A nanobody against a glyoxalase-family protein from Brevibacterium casei

The starting design was a 115-residue nanobody directed at the glyoxalase/fosfomycin resistance/dioxygenase domain-containing protein of Brevibacterium casei. It sat with its three CDR loops against a largely nonpolar patch of strands and loops. All structures and outcomes described here were computed, not measured.

Target sequence: MPVSPHVFISGGQCAAAFERYRDILGGDLTIALAKDAPPEARMPGAPEDSVMHAELDLGDSRIMGADDPTGTGDAMTGVALFYAAPDPEVAKRIFDVLAEGGEVQMPFAPTFWSAGFGACIDQFGVPWMIDTTQEPAPQ

Starting binder: QVQLVESGGGLVQAGGSLRLSCAASGFTIKNNVMYWYRQAPGKEREWVAAIVELFNLTEYADSVKGRFTISRDNAKNTVYLQMNSLKPEDTAVYYCYVYYDEEYWGQGTQVTVSA

A model of the two together, with the target as the first chain:
């Protein structure tokens, strides 16, 4: 089994985040809610629609997540989800949609190592790096 | 309006040093890859150095490694190129460059290294 990233989404927004990721990237989404667990296994006071586990299966990889159980909303730092699209036009569209409502860390552009690369934190606090598999133009 | 203005060029003896500046306006250099290029008479423009804050990364053309240092000052929105141990081969117009929403080039600053 390959290593898979797991993210905690604050503000009860894990379901919305993973539905958006499926809309952008495709794949098969599975969500398990708190109300689907036995009553004795649920955290006291957890909302019924709290996401205990989300999984977006992309075929050769997957992203997992849950609603943040702490409620602190701590920032994700020193990490990013990396995705490479086949050409810079596709990569730019994915980047622009992920960056909506979030923070652009590095605007999507050609660089000396990539035909198109950008970095952002999305509206759910998840950091992304979006790359292009097409080779960059010679420097 | 994105604008890049280079300064600090001049005439220097071989073995000497110069520090180039690129003052940027219309965007924030912090979030962008910033580049130095140069163009010698009769030659194509060539890459010299790049700085990437996100990765804390600097890269250099082989011909200048160990002699040139790119740096930045985010508060002044300015990129620098410290050029040491200059050679006559370093004689060129030096350009600051960024791809922000399209390509932007400065007007360039002349560096002339005499033997």

Numbering runs sequentially along each chain, not by an antibody scheme. In the binder's CDR1, Asn32 rested on target Pro107, Val33 met target Trp113, and Tyr35 lay against target Phe112 while hydrogen-bonding to its backbone. From CDR2, Ala50, Val52 and Glu59 gathered around the same ring, Leu54 touched target Met106, and Phe55 reached target Trp113, Phe117 and Met129. Tyr99 of CDR3 covered target Ala109 and Pro110, and framework Tyr37 hydrogen-bonded to target Gln139. Each variant was compared with the baseline, the best design up to that point.

The first variant combined N31M and Y99L. Binder Asn31 had only grazed the target from Val104 to Pro107, while Tyr99 had covered target Ala109 and Pro110. The modeled complex suggested that the pair loosened binding greatly. No reliable binding geometry emerged, so neither mutation could be singled out, and both were dropped.

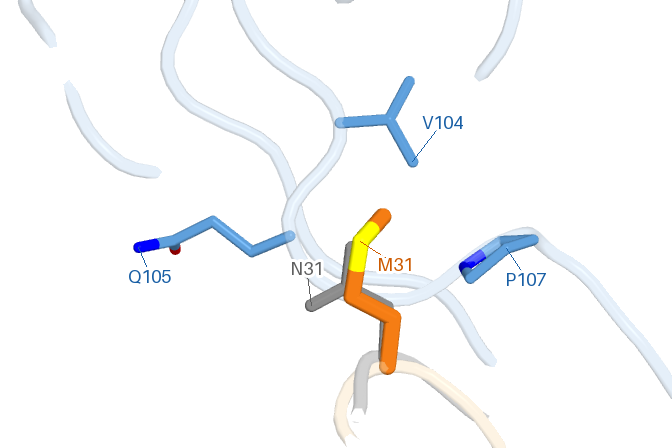
N31M near target Val104, Gln105 and Pro107, with the old side chain gray, the new one orange and target residues blue. Here and below, any dashes link polar atoms that lie close in one sampled model; a bond that most other predictions lack is treated as absent in the text.

N32Y replaced the binder asparagine that rested on target Pro107. Predicted affinity improved, and the mutation entered the baseline. Tyr32 kept the same partner, so the gain probably came from a better contact: an aromatic face offers a proline ring more surface than a small amide does.

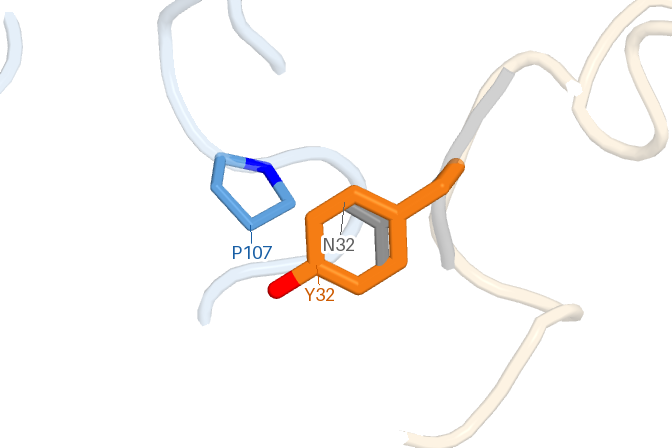
N32Y beside target Pro107.

L54E put a charge in place of the binder leucine touching target Met106. Afterward the binder was predicted to bind more loosely, and leucine was retained. Glu54 still met Met106 and added contact and a hydrogen bond with target Gln105, while binder Phe55 also reached Met106. Presumably these additions did not repay the cost of stripping water from a carboxylate beside a nonpolar surface.

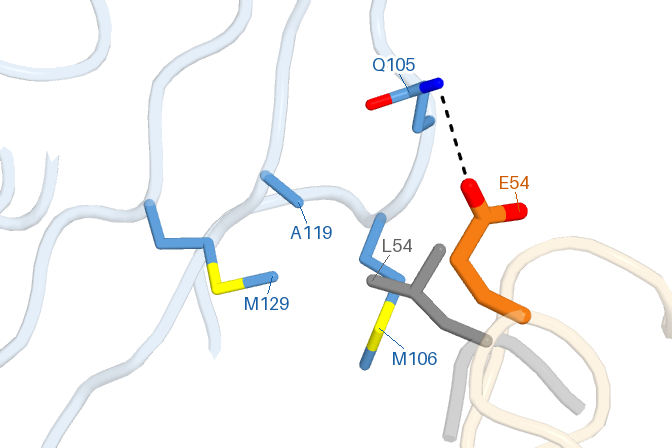
L54E among target Gln105, Met106, Ala119 and Met129.

V52M lengthened the binder valine nestled among target Met106, Phe112 and Trp113. Incorporating it was predicted to reduce affinity sharply, and it was discarded. The binder could no longer be placed with confidence. Since methionine is also hydrophobic, shape was the likelier problem, with a long chain occupying a space suited to a compact one.

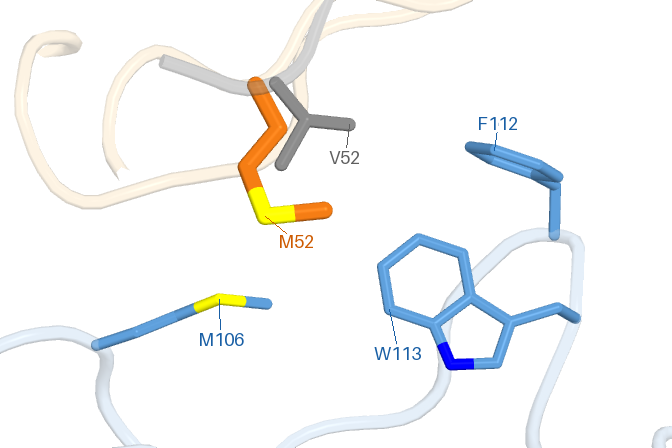
V52M against target Met106, Phe112 and Trp113.

N31H and V52S changed that same valine along with the asparagine skirting target Val104 to Pro107. Computed binding came out far weaker than for the baseline, which stood. There was no dependable complex to inspect. Serine may have left the nonpolar space underfilled, although the histidine could also have contributed.

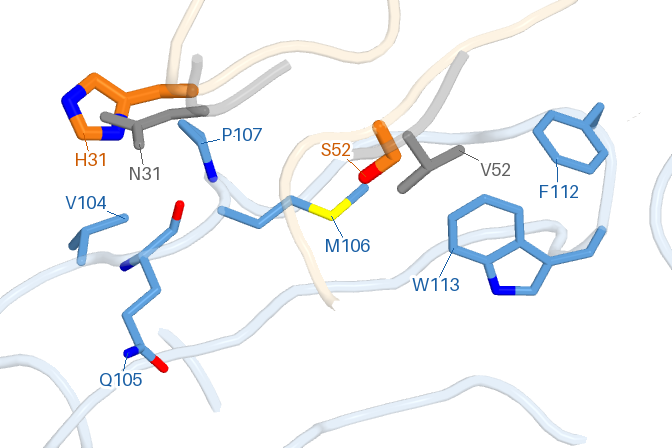
N31H and V52S with target Val104 to Pro107, Phe112 and Trp113.

N31W, on its own, put the largest side chain where binder Asn31 had brushed the target. Modeling suggested a severe loosening of binding, and the mutation was set aside. No convincing arrangement was found. Perhaps the rigid double ring could not be accommodated, since a light contact need not mean spare room.

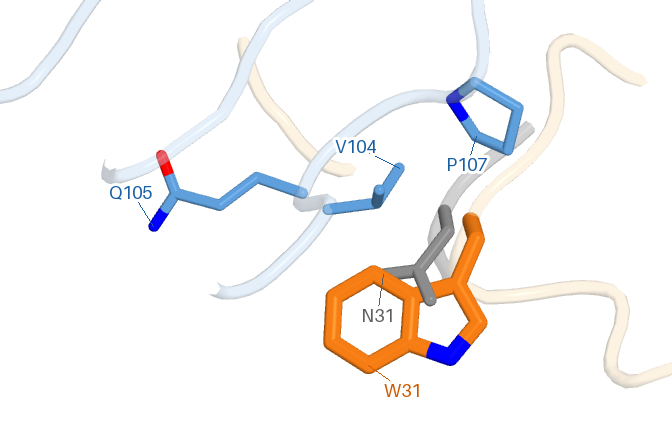
N31W near target Val104, Gln105 and Pro107.

N31R and L54F together replaced the lightly engaged asparagine and the leucine on target Met106. Predicted affinity rose, and both mutations joined N32Y in the baseline. Binder Arg31 hydrogen-bonded to the backbone of target Val104 and lay along Gln105 and Pro107. Binder Phe54 kept target Met106 and extended to Gln105 and Ala119. Arginine offers flexible reach with hydrogen-bond donors at its tip, and phenylalanine a broad nonpolar face, so either or both could have supplied the gain.

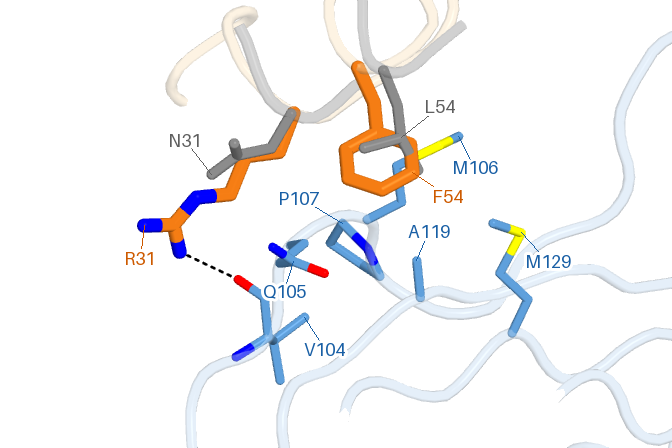
N31R and L54F with target Val104 to Pro107, Ala119 and Met129.

V33Y and Y35L altered two CDR1 residues. Val33 by now touched target Phe112 as well as Trp113, and Tyr35 held Phe112 by both packing and a backbone hydrogen bond. After these mutations the binder was expected to bind much more loosely, and neither was kept. With no trustworthy structure, crowding at position 33 and loss of the hydrogen bond at position 35 both remained plausible causes.

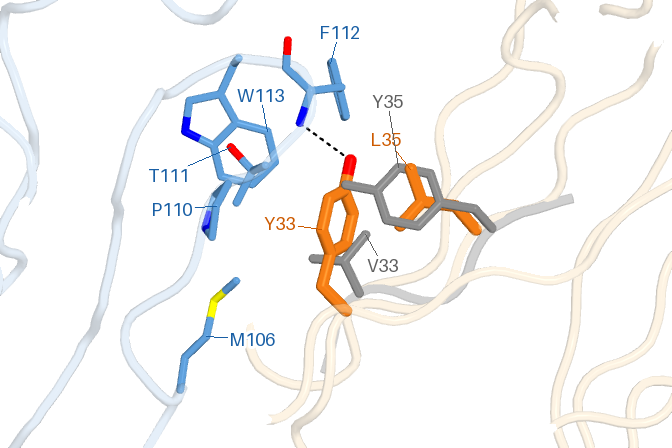
V33Y and Y35L beside target Met106 and Pro110 to Trp113.

Y32N and F54L restored two starting residues while leaving binder Arg31 in place. The tyrosine had covered target Pro107, and the phenylalanine had spanned target Gln105, Met106 and Ala119. The reversions were predicted to cut affinity heavily and were rejected. Asn32 hardly reached the proline, and Leu54 met only the methionine. Evidently the arginine could not sustain the baseline's advantage with both rings gone.

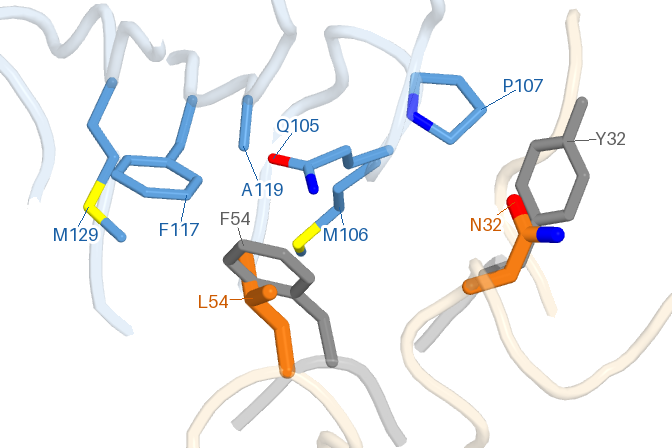
Y32N and F54L with target Gln105 to Pro107, Phe117, Ala119 and Met129.

V52I and Y99P added a carbon to the binder valine among target Met106, Phe112 and Trp113, and removed the aromatic ring over target Ala109 and Pro110. Modeled binding came out much weaker, leaving the baseline unchanged. The complex had no well-defined geometry. Proline may have reshaped CDR3, or isoleucine may have been too large, but the pairing could not distinguish these explanations.

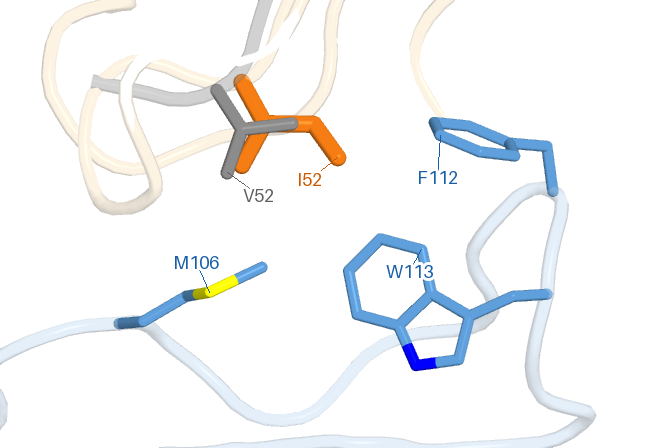
V52I among target Met106, Phe112 and Trp113.

F54I exchanged the binder ring spanning target Gln105, Met106 and Ala119 for a branched aliphatic group. The modeled complex indicated far looser binding, so phenylalanine stayed. Ile54 touched only Met106, as leucine had. This single mutation showed that position 54 mattered in its own right, and suggested that it needed the reach of a ring as well as hydrophobicity.

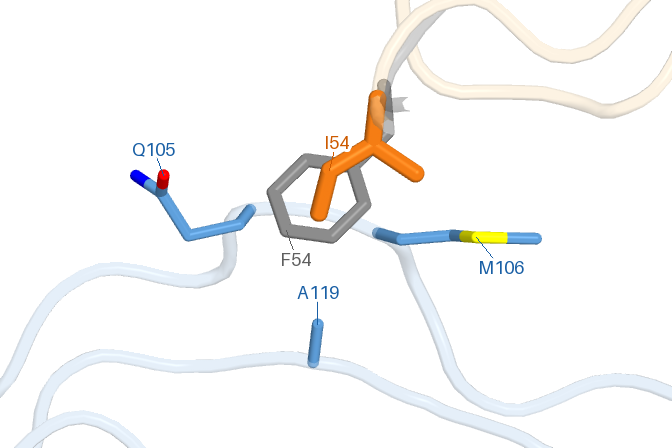
F54I beside target Gln105, Met106 and Ala119.

F54Q and Y99S put polar groups in place of that same ring and the tyrosine on target Ala109 and Pro110. Expected affinity fell steeply, and the variant was abandoned. No credible placement remained. Losing aromatic surface in two loops at once was a reasonable explanation, though the share of each was unknown.

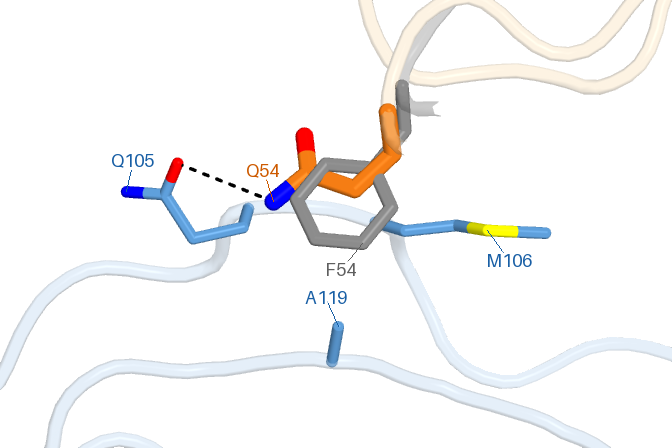
F54Q beside target Gln105, Met106 and Ala119.

R31L and V52F replaced the binder arginine bonded to target Val104 and the valine tucked against target Met106, Phe112 and Trp113. The resulting binder was predicted to hold on far more loosely and was not carried forward. Its position was too uncertain to assign contacts. A leucine side chain cannot donate a hydrogen bond, and phenylalanine may have overfilled the valine's space.

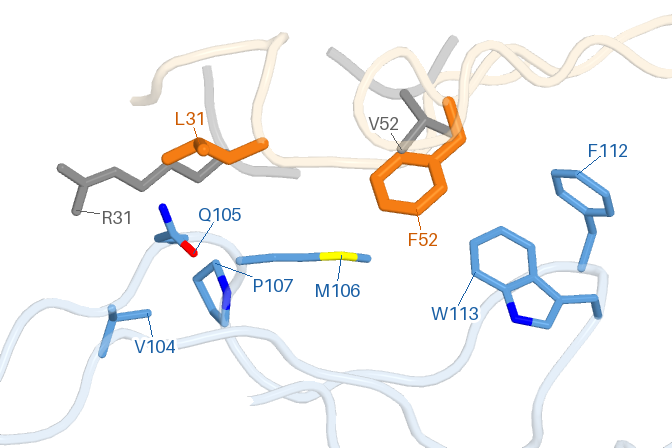
R31L and V52F with target Val104 to Pro107, Phe112 and Trp113.

V33L and Y99H enlarged the binder residue on target Phe112 and Trp113 and put a smaller, more polar ring where tyrosine had met target Ala109 and Pro110. Incorporating them was predicted to lower affinity greatly, and the baseline was retained. No settled complex was available to explain why these seemingly modest changes cost so much.

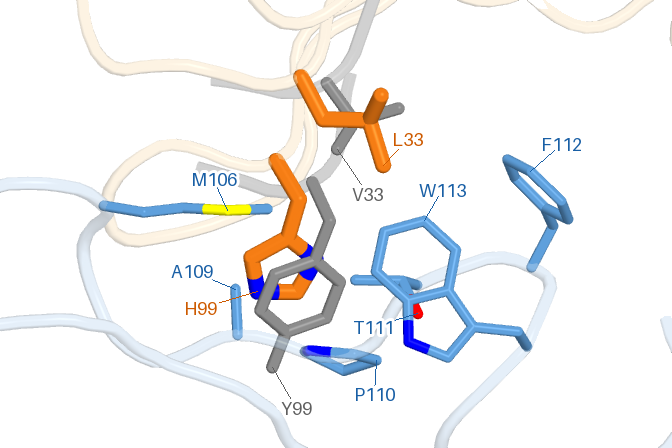
V33L and Y99H near target Met106 and Ala109 to Trp113.

A50V and F54S added bulk to the binder alanine against target Phe112 and removed the ring on target Gln105, Met106 and Ala119. Predicted binding came out far below the baseline, and both were dropped. The binder's placement was unreliable. Given the result for F54I, losing the ring might have been enough, which left the effect of A50V open.

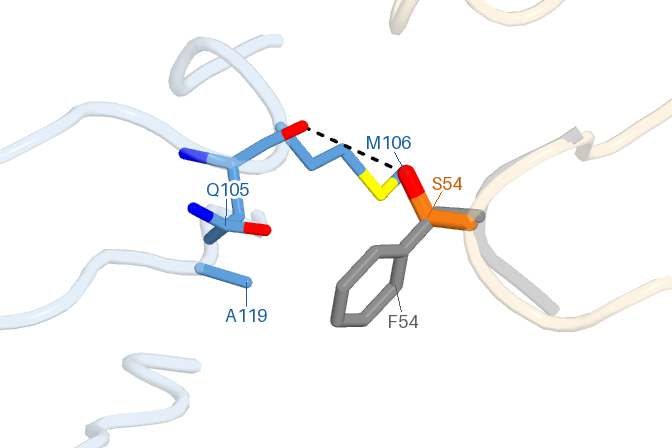
F54S near target Gln105, Met106 and Ala119.

V52N and F54Y added polarity on two sides of target Met106, where the binder valine had also met target Phe112 and Trp113, and the phenylalanine target Gln105 and Ala119. The model suggested much looser binding, and neither mutation was adopted. Binder Tyr54 kept the ring's partners and added target Met129, and binder Val33 gained target Thr111, but binder Asn52 lost target Phe112. An amide in that nonpolar space was a likely liability, although the new hydroxyl could not be ruled out.

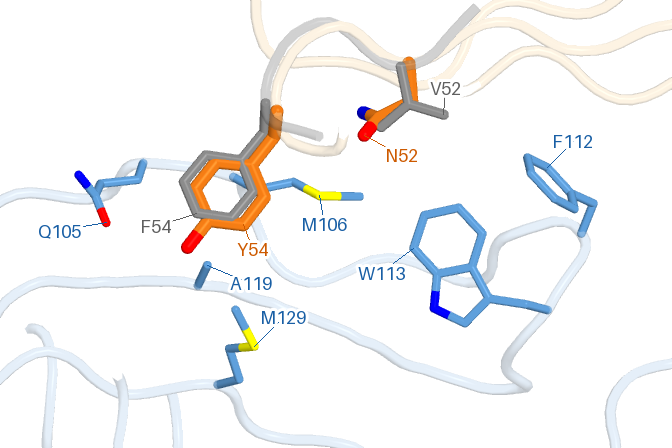
V52N and F54Y with target Gln105, Met106, Phe112, Trp113, Ala119 and Met129.

Y35V shortened the binder tyrosine that lay against target Phe112 and bonded to its backbone. Computed affinity was reduced, and tyrosine was kept. Val35 made no lasting contact with the target, while binder Trp47 now touched Phe112. That substitute apparently did not make up for the missing ring and hydrogen bond.

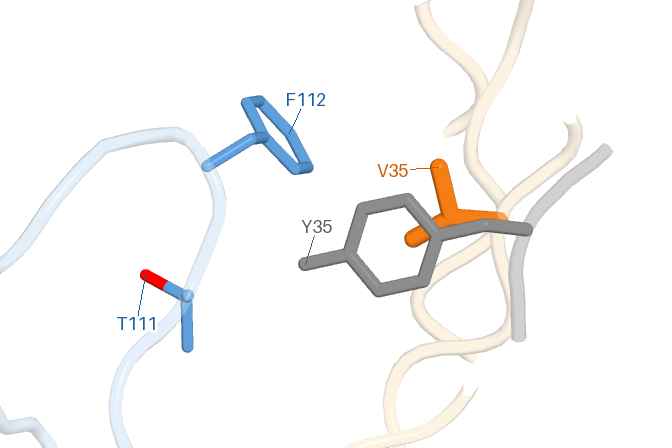
Y35V beside target Thr111 and Phe112.

R31F and Y99P replaced the binder arginine running along target Val104, Gln105 and Pro107 and the tyrosine over target Ala109 and Pro110. The binder was then expected to bind far more weakly, and the pair was discarded. Phe31 kept only target Pro107, without the backbone hydrogen bond, and Pro99 kept only target Pro110. Binder Val33 gained target Thr111, but binder Tyr37 lost its bond to target Gln139, hinting at a wider shift that could not be assigned to either mutation alone.

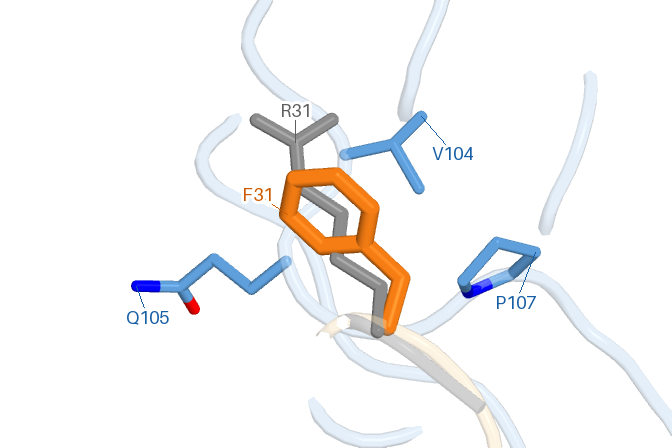
R31F near target Val104, Gln105 and Pro107.

The best design overall carried N31R, N32Y and L54F. It was predicted to bind far better than the starting design, with moderate confidence in the modeled interface.

Final binder: QVQLVESGGGLVQAGGSLRLSCAASGFTIKRYVMYWYRQAPGKEREWVAAIVEFFNLTEYADSVKGRFTISRDNAKNTVYLQMNSLKPEDTAVYYCYVYYDEEYWGQGTQVTVSA

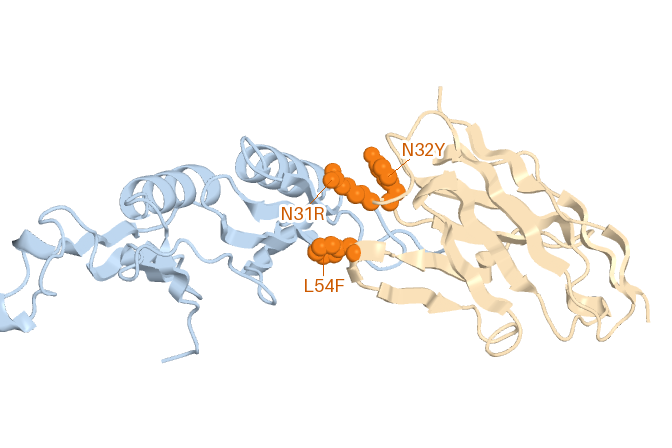
The whole final complex, with the target pale blue, the binder pale orange and the side chains that differ from the start as orange spheres.

The predictions favored a binder that preserved the fit around target Phe112 and Trp113 while covering more of the stretch from Val104 to Pro107. Around the aromatic pair, that meant a compact, nonpolar valine at binder position 52 and a hydrogen-bonding tyrosine at 35. Along the adjoining stretch, it meant tyrosine at 32 against target Pro107 and phenylalanine at 54 across target Gln105, Met106 and Ala119. Arginine at 31 reached the target backbone, although its own benefit was never isolated. Binder Val33, Ala50 and Tyr99 seemed best retained, but were changed only in pairs, and the contacts of binder Tyr37, Phe55 and Glu59 went untested.

The predictions disfavored tryptophan at binder position 31, a longer and probably also a polar side chain at 52, a short one at 35, and an acidic or aliphatic one at 54. Added contacts did not ensure tighter predicted binding when they came with polar groups set against this largely nonpolar surface.